# Fitting a nanobody to the charged helices of an AAA ATPase

How does a protein grip a surface whose side chains are already comfortable in water? This site on an AAA ATPase is mostly helical and crowded with acidic and basic residues. Covering a charge costs hydration, which a binder must repay through salt bridges, hydrogen bonds or packing.

The target sequence, possibly one domain of the protein: MRNNPCKTELKVARSQRNKLRTMSAKLKEMSCEWDGLSGWLETESEQLAESIDRHLEALEDQIREWSEGTDNREGY

The starting nanobody: QLQLVESGGGLVQAGGSLRLSCTASGSTNNMGWFRQGPGKEREFVAVIWVKDGATYYVDSVKGRFTISRDNAKNTLYLQMNSLKSEDTAVYYCAAWPVGGYATEYWGKGTRVTVSS

Computed backbone of the complex, before any changes:
Amino acid sequence: MRNNPCKTELKVARSQRNKLRTMSAKLKEMSCEWDGLSGWLETESEQLAESIDRHLEALEDQIREWSEGTDNREGY
Amino acid sequence: QLQLVESGGGLVQAGGSLRLSCTASGSTNNMGWFRQGPGKEREFVAVIWVKDGATYYVDSVKGRFTISRDNAKNTLYLQMNSLKSEDTAVYYCAAWPVGGYATEYWGKGTRVTVSS
Repeated sequence: MRNNPCKTELKVARSQRNKLRTMSAKLKEMSCEWDGLSGWLETESEQLAESIDRHLEALEDQIREWSEGTDNREGY
Repeated sequence: QLQLVESGGGLVQAGGSLRLSCTASGSTNNMGWFRQGPGKEREFVAVIWVKDGATYYVDSVKGRFTISRDNAKNTLYLQMNSLKSEDTAVYYCAAWPVGGYATEYWGKGTRVTVSS
């Protein structure tokens, strides 16, 4: 089994993925509390959850690349 | 347009089990279940991320409900065990489509009644 040069990055990225998933789910839950009370606050919570979900898609792509040992070597 | 069709609702005695299904007509980022009991506000139940099957549950259903998905059939499930009278509700399937629009879709719901 090969050692992955991106092991540290993967550990951080997977931990943050878990936290962001929880935040997105909680925002979906919070949106329900506005149902029947404020349509715009309901929508704002949904939009925040979606913004997190878009970030999660990009993070998932990065996790996949690091899992395969690919770093692209772009500047920081 | 994304279309969601729920099924599997019915009458069941407390302590019983029921499995809900929802078939989606398109690609989604994640899918979930919400419910609305008689005279109550809509409530979040569970969500699953399509890519790897990660899940999140509201506390009131943890350990009793299991959300899952069959990728081949593009079908979302909610296995409900140890049902209680407070689980009586119309259950709605929800989905968030791929493609970056801030839009969620809802099915028409399926009714679950838990009798004592």

All structures and binding outcomes here are computed, and none has been checked by experiment. Each design makes changes to the parent sequence, meaning the best nanobody so far, and is compared with it.

## The acidic stretch and the neighbouring helix

Problem: How do K51R and V98L affect the thermodynamic favourability of binding?

Solution: It is predicted to rise sharply, and this design becomes the parent sequence. Like the lysine, R51 lies against target E60 and pairs with D61, but it also reaches E57. L98 rests on target E50, D53 and R54, where valine has no lasting contact. Longer reach plausibly helps at either position.

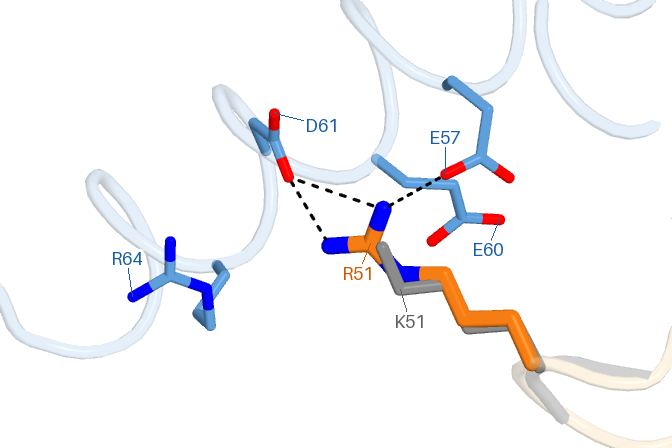
K51R beside target E57, E60, D61 and R64, with the old side chain gray, the new one orange and target residues blue. Each close-up shows one of several predicted models, with close polar atoms joined by dashes; the text goes by what most predictions agree on, which may be fewer bonds.

Problem: Is a design with Y56R and G100R better, worse or tied?

Solution: Far worse in the prediction, so the parent sequence stays. Y56 touches target A25 and hydrogen-bonds to K26, while G100 has no regular partner. The variant cannot be placed reliably, so contacts cannot explain the loss.

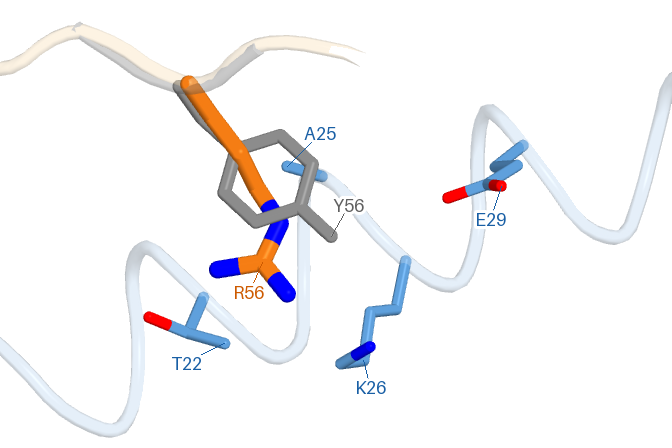
Y56R overlaid on the parent's pose, near target T22, A25, K26 and E29.

Problem: Should we prioritize Y56H, P97Y and G99Y?

Solution: No, predicted binding falls. H56 stays against target A25 and trades a hydrogen bond with K26 for one with E29. The new tyrosines, like the residues they replace, make little contact. Binder N30 and W49 lose hydrogen bonds to target D53, which may contribute.

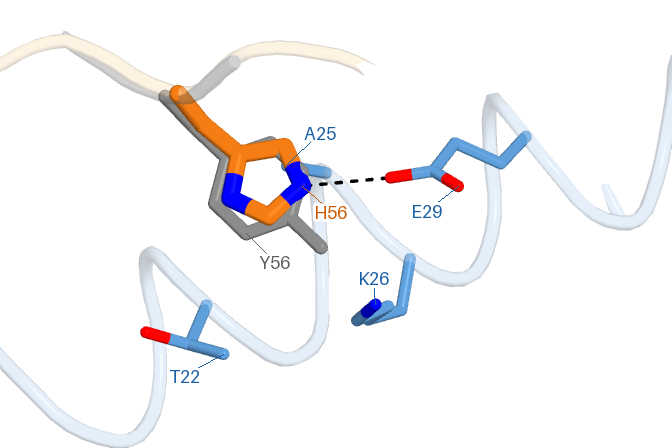
Y56H with target T22, A25, K26 and E29.

Problem: What do A54D, Y56R and E104R do to the favourability of binding?

Solution: It goes up in the model, and all three changes carry forward. D54 adds a salt bridge to alanine's contact with target R21. R56 exchanges the hydrogen bond to target K26 for bonds to N18 and T22. R104 turns repulsion from target E46 into a salt bridge. Better charge matching probably helps, though no change is isolated. Notice that Y56R has now appeared in both a loss and a gain.

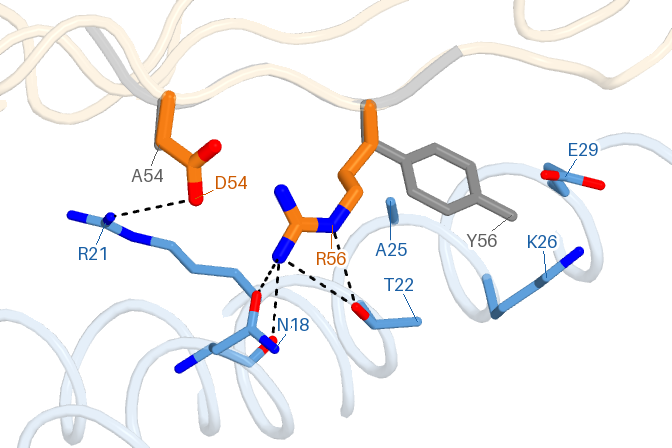
Y56R and A54D with target N18, R21, T22, A25 and K26.

## The middle of the site and its flanks

Problem: How would you tag N30D with W96Y: better, worse or tie?

Solution: Worse, by a large computed margin. N30 hydrogen-bonds to target D53, whereas D30 pairs with target K28 but puts a negative charge beside D53. Y96 retains tryptophan's contacts with target K28 and E50, using a smaller ring. Repulsion or reduced packing area could be responsible.

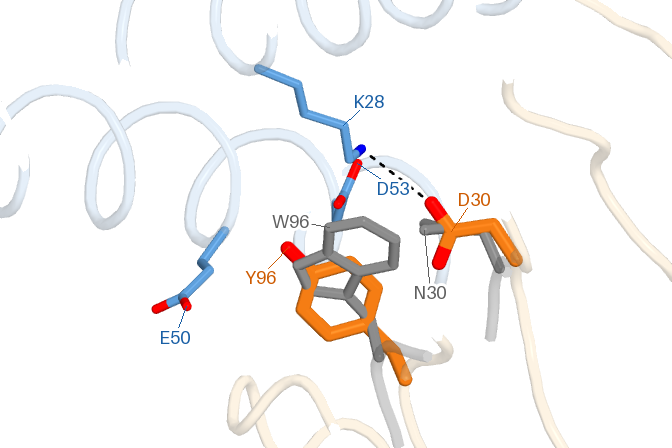
W96Y and N30D with target K28, E50 and D53.

Problem: Does a design with D52S and R104K deserve priority?

Solution: No, expected binding drops steeply. S52 reduces the salt bridge with target R21 to a hydrogen bond, though it removes a like charge near E60. K104 still pairs with target E46, but its backbone no longer bonds to E50. Binder N29 and G99 also lose hydrogen bonds to target E57, so small losses may be adding up.

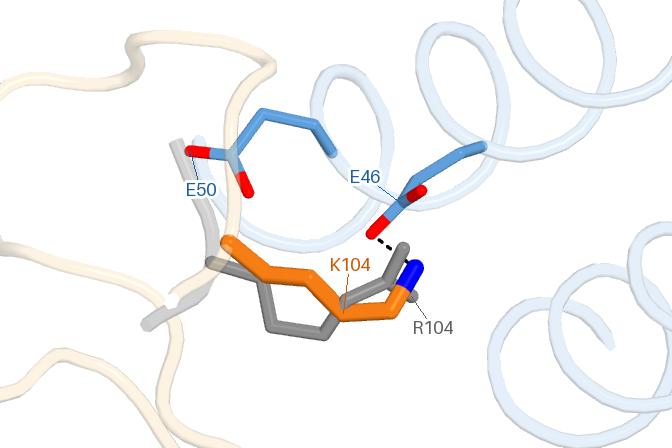
R104K with target E46 and E50.

Problem: How does the favourability of binding respond to W49N, R51K and D54S?

Solution: It is predicted to fall a long way. In the parent sequence, W49 and D54 both lie against target R21, and R51 pairs with target D61. The variant has no dependable pose, but stripping a ring and a negative charge from around R21 is a plausible cost.

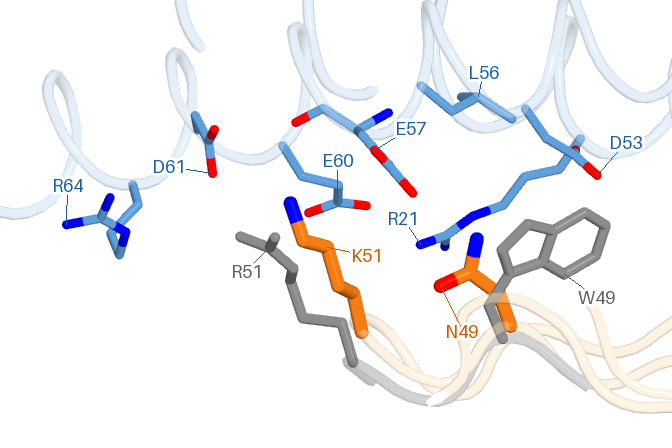
W49N and R51K overlaid on the parent's pose, near target R21, L56, E57, E60 and D61.

Problem: Better, worse or tie for R56Q with W96M?

Solution: Much worse, as modelled. Q56 keeps target T22 and A25 but lacks arginine's hydrogen bonds to N18. M96 touches target E50 and D53, leaving tryptophan's contact with K28 behind. Binder N29 also lets go of target E57. Either change could be at fault.

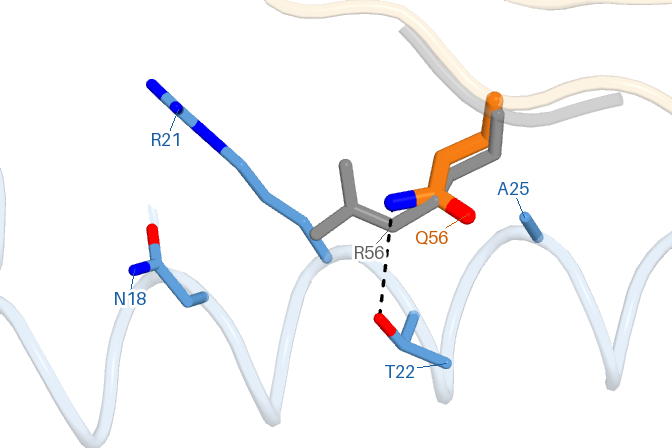
R56Q with target N18, R21, T22 and A25.

Problem: Would you put R51K with R104Q high on the list to make?

Solution: No, computed binding weakens. K51 loses arginine's contacts with target E60 and D61 while remaining near the positive R64. Neutral Q104 gives up target E46 and E50 and finds no steady replacement. Lost charge pairing is the likely cost.

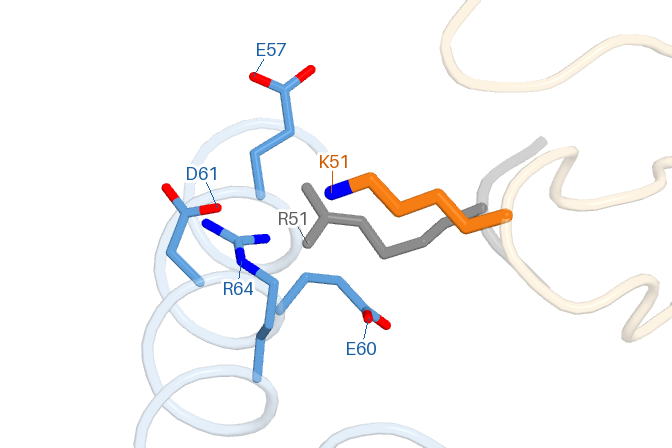
R51K with target E57, E60, D61 and R64.

## Around target R21 and E57

Problem: Which way do D54R, L98F and G99F move the favourability of binding?

Solution: Far down, by prediction. The parent's D54 pairs with target R21, while L98 grazes target E57 and the G99 backbone bonds to it. No trustworthy arrangement emerges for the variant, so repulsion from R21 and crowding by the new rings remain conjectures.

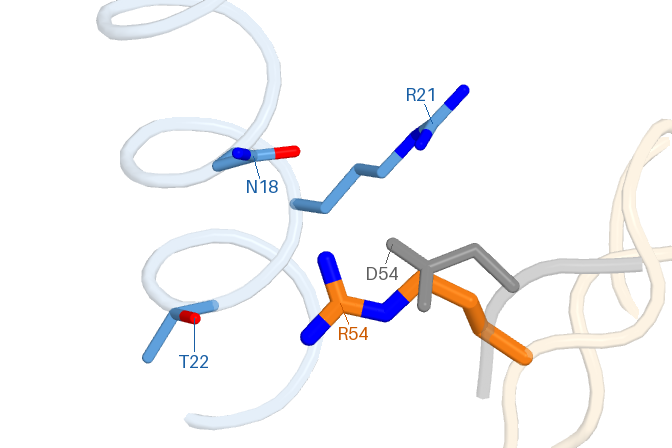
Binder change D54R with target N18, R21 and T22.

Problem: Which tag fits W49I, D54N and L98K: better, worse or tie?

Solution: Worse, and the predicted gap is wide. The changes remove the ring and charge that meet target R21, and replace a leucine that only brushes target E57. The new pose is uncertain, but the result resembles the earlier design that alters W49 and D54 together.

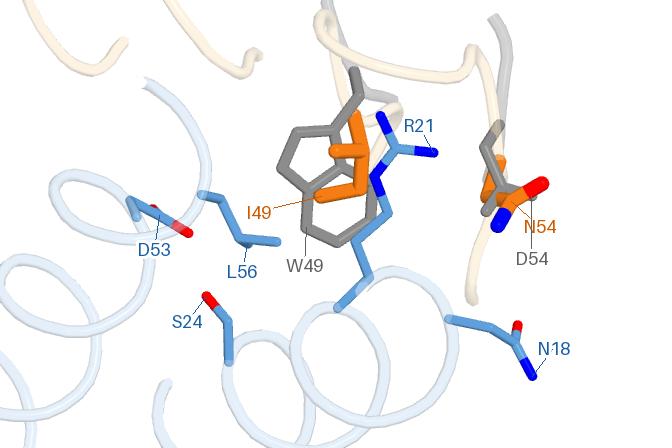
W49I and D54N overlaid on the parent's pose, near target N18, R21, S24, D53 and L56.

Problem: Should R51K with P97V get priority?

Solution: Yes, predicted binding rises, and this becomes the parent sequence. Here K51 keeps target E60 and D61 and adds a salt bridge to E57, which the parent's arginine lacks. V97 has no steady contact, and proline has hardly any. Nearby, W49 gains packing with target L56, R56 with target R21, and L98 with target D53. Replacing proline may let the loop settle differently, but that is an inference.

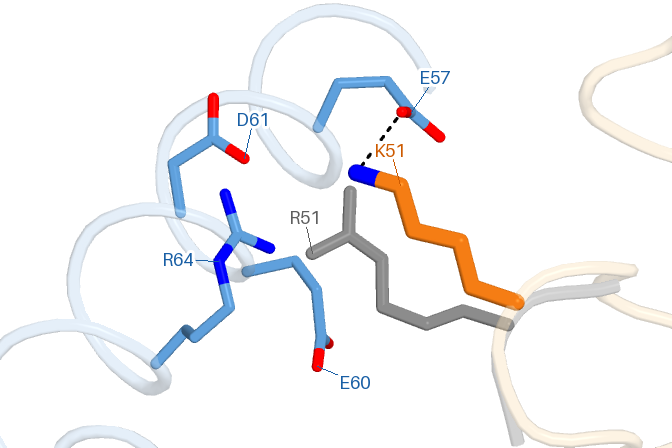
R51K with target E57, E60, D61 and R64.

## Across both helices

Problem: What happens to the favourability of binding with R56V and R104G?

Solution: It declines in the model. V56 touches target R21 and T22 but cannot supply arginine's side-chain hydrogen bonds to N18 and T22. G104 forfeits the salt bridge to target E46. The whole pose shifts, suggesting that one or both arginines help position the nanobody.

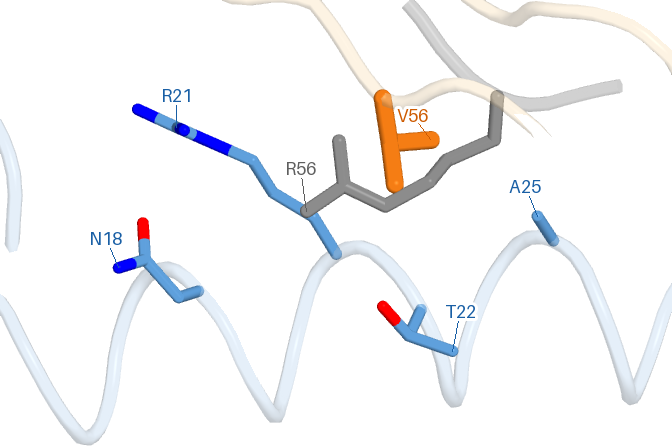
R56V with target N18, R21, T22 and A25.

Problem: Do K51R and G99I come out better, worse or tied?

Solution: Better, by prediction, and both changes enter the parent sequence. R51 preserves lysine's salt bridges to target E57 and D61 and adds a hydrogen bond to the E57 backbone. Glycine at 99 skims target R54, while I99 has no persistent contact. The added bond may explain the gain, although isoleucine could act through loop shape.

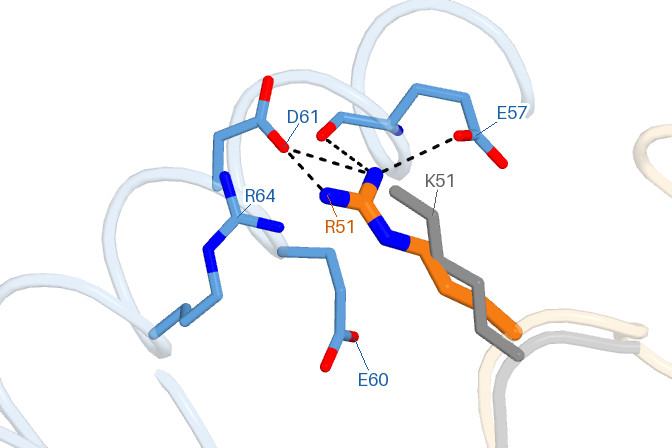
K51R with target E57, E60, D61 and R64.

Problem: Is N29D with W49N worth prioritizing?

Solution: No, modelled binding falls heavily. D29 replaces a hydrogen bond to target E57 with a nearby like charge. N49 scarcely reaches the target, whereas tryptophan rests on its R21 and L56. Binder D52 also loses a salt bridge to target R17. Repulsion and lost packing may both contribute.

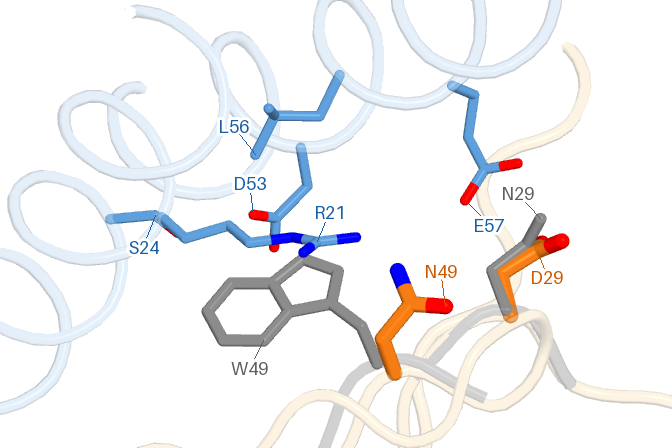
W49N and N29D with target R21, S24, D53, L56 and E57.

Problem: How is the favourability of binding affected by N29Q and L98K?

Solution: It is computed to go down, so the parent sequence stands. Q29 keeps target E57 and adds contacts with D53. K98 exchanges leucine's packing on target D53 and R54 for a salt bridge with E57. Meanwhile, W49 leaves target L56, and R51 loses its bond to the E57 backbone. With gains and losses mixed, the contacts do not clearly explain the outcome.

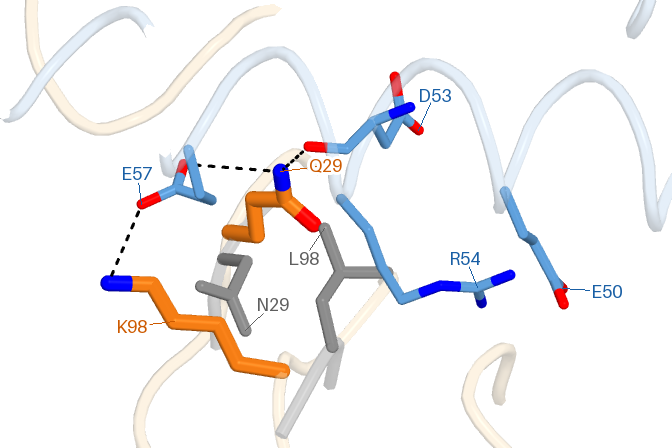
N29Q and L98K with target E50, D53, R54 and E57.

## The whole interface

The best design in the series: QLQLVESGGGLVQAGGSLRLSCTASGSTNNMGWFRQGPGKEREFVAVIWVRDGDTRYVDSVKGRFTISRDNAKNTLYLQMNSLKSEDTAVYYCAAWVLIGYATRYWGKGTRVTVSS

It carries K51R, A54D, Y56R, P97V, V98L, G99I and E104R. Its interface is modelled with confidence, and its predicted binding is far better than the starting nanobody's.

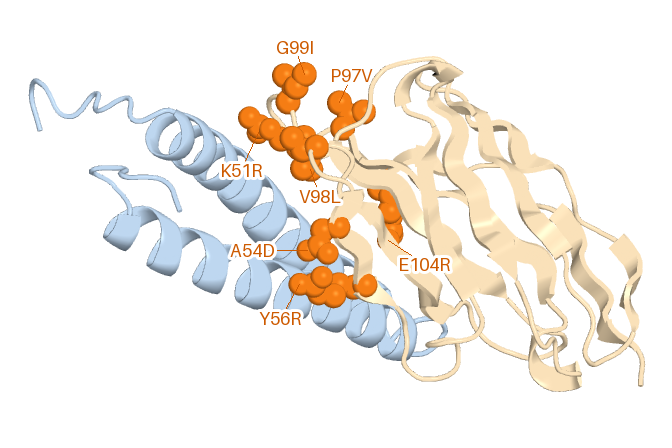
The final complex, with the target pale blue, the binder pale orange and side chains that differ from the start as orange spheres.

What does this target want? Every design combines changes, so each preference is an inference. Around target R21, the predictions favour a large ring at binder position 49 and carboxylates at 52 and 54. At 56 they favour a long hydrogen-bond donor that reaches target N18 and T22.

Along the acidic helix, they favour arginine at 104 for target E46 and a positive residue at 51 that reaches target E57 and D61. Arginine fills that role in the best design, though lysine can serve in some surroundings. Binder W96 and L98 supply packing, and the neutral amide of N29 suits target E57. Binder F34, R42 and F44 also make contact, but are never varied.

The predictions disfavour designs that put acids at binder 29 or 30, shrink the tryptophans at 49 or 96, or remove the charges facing target R21 and E46. Aromatic additions at 97 to 99 appear only in lower-ranked designs, and a new salt bridge alone is no assurance of better predicted binding.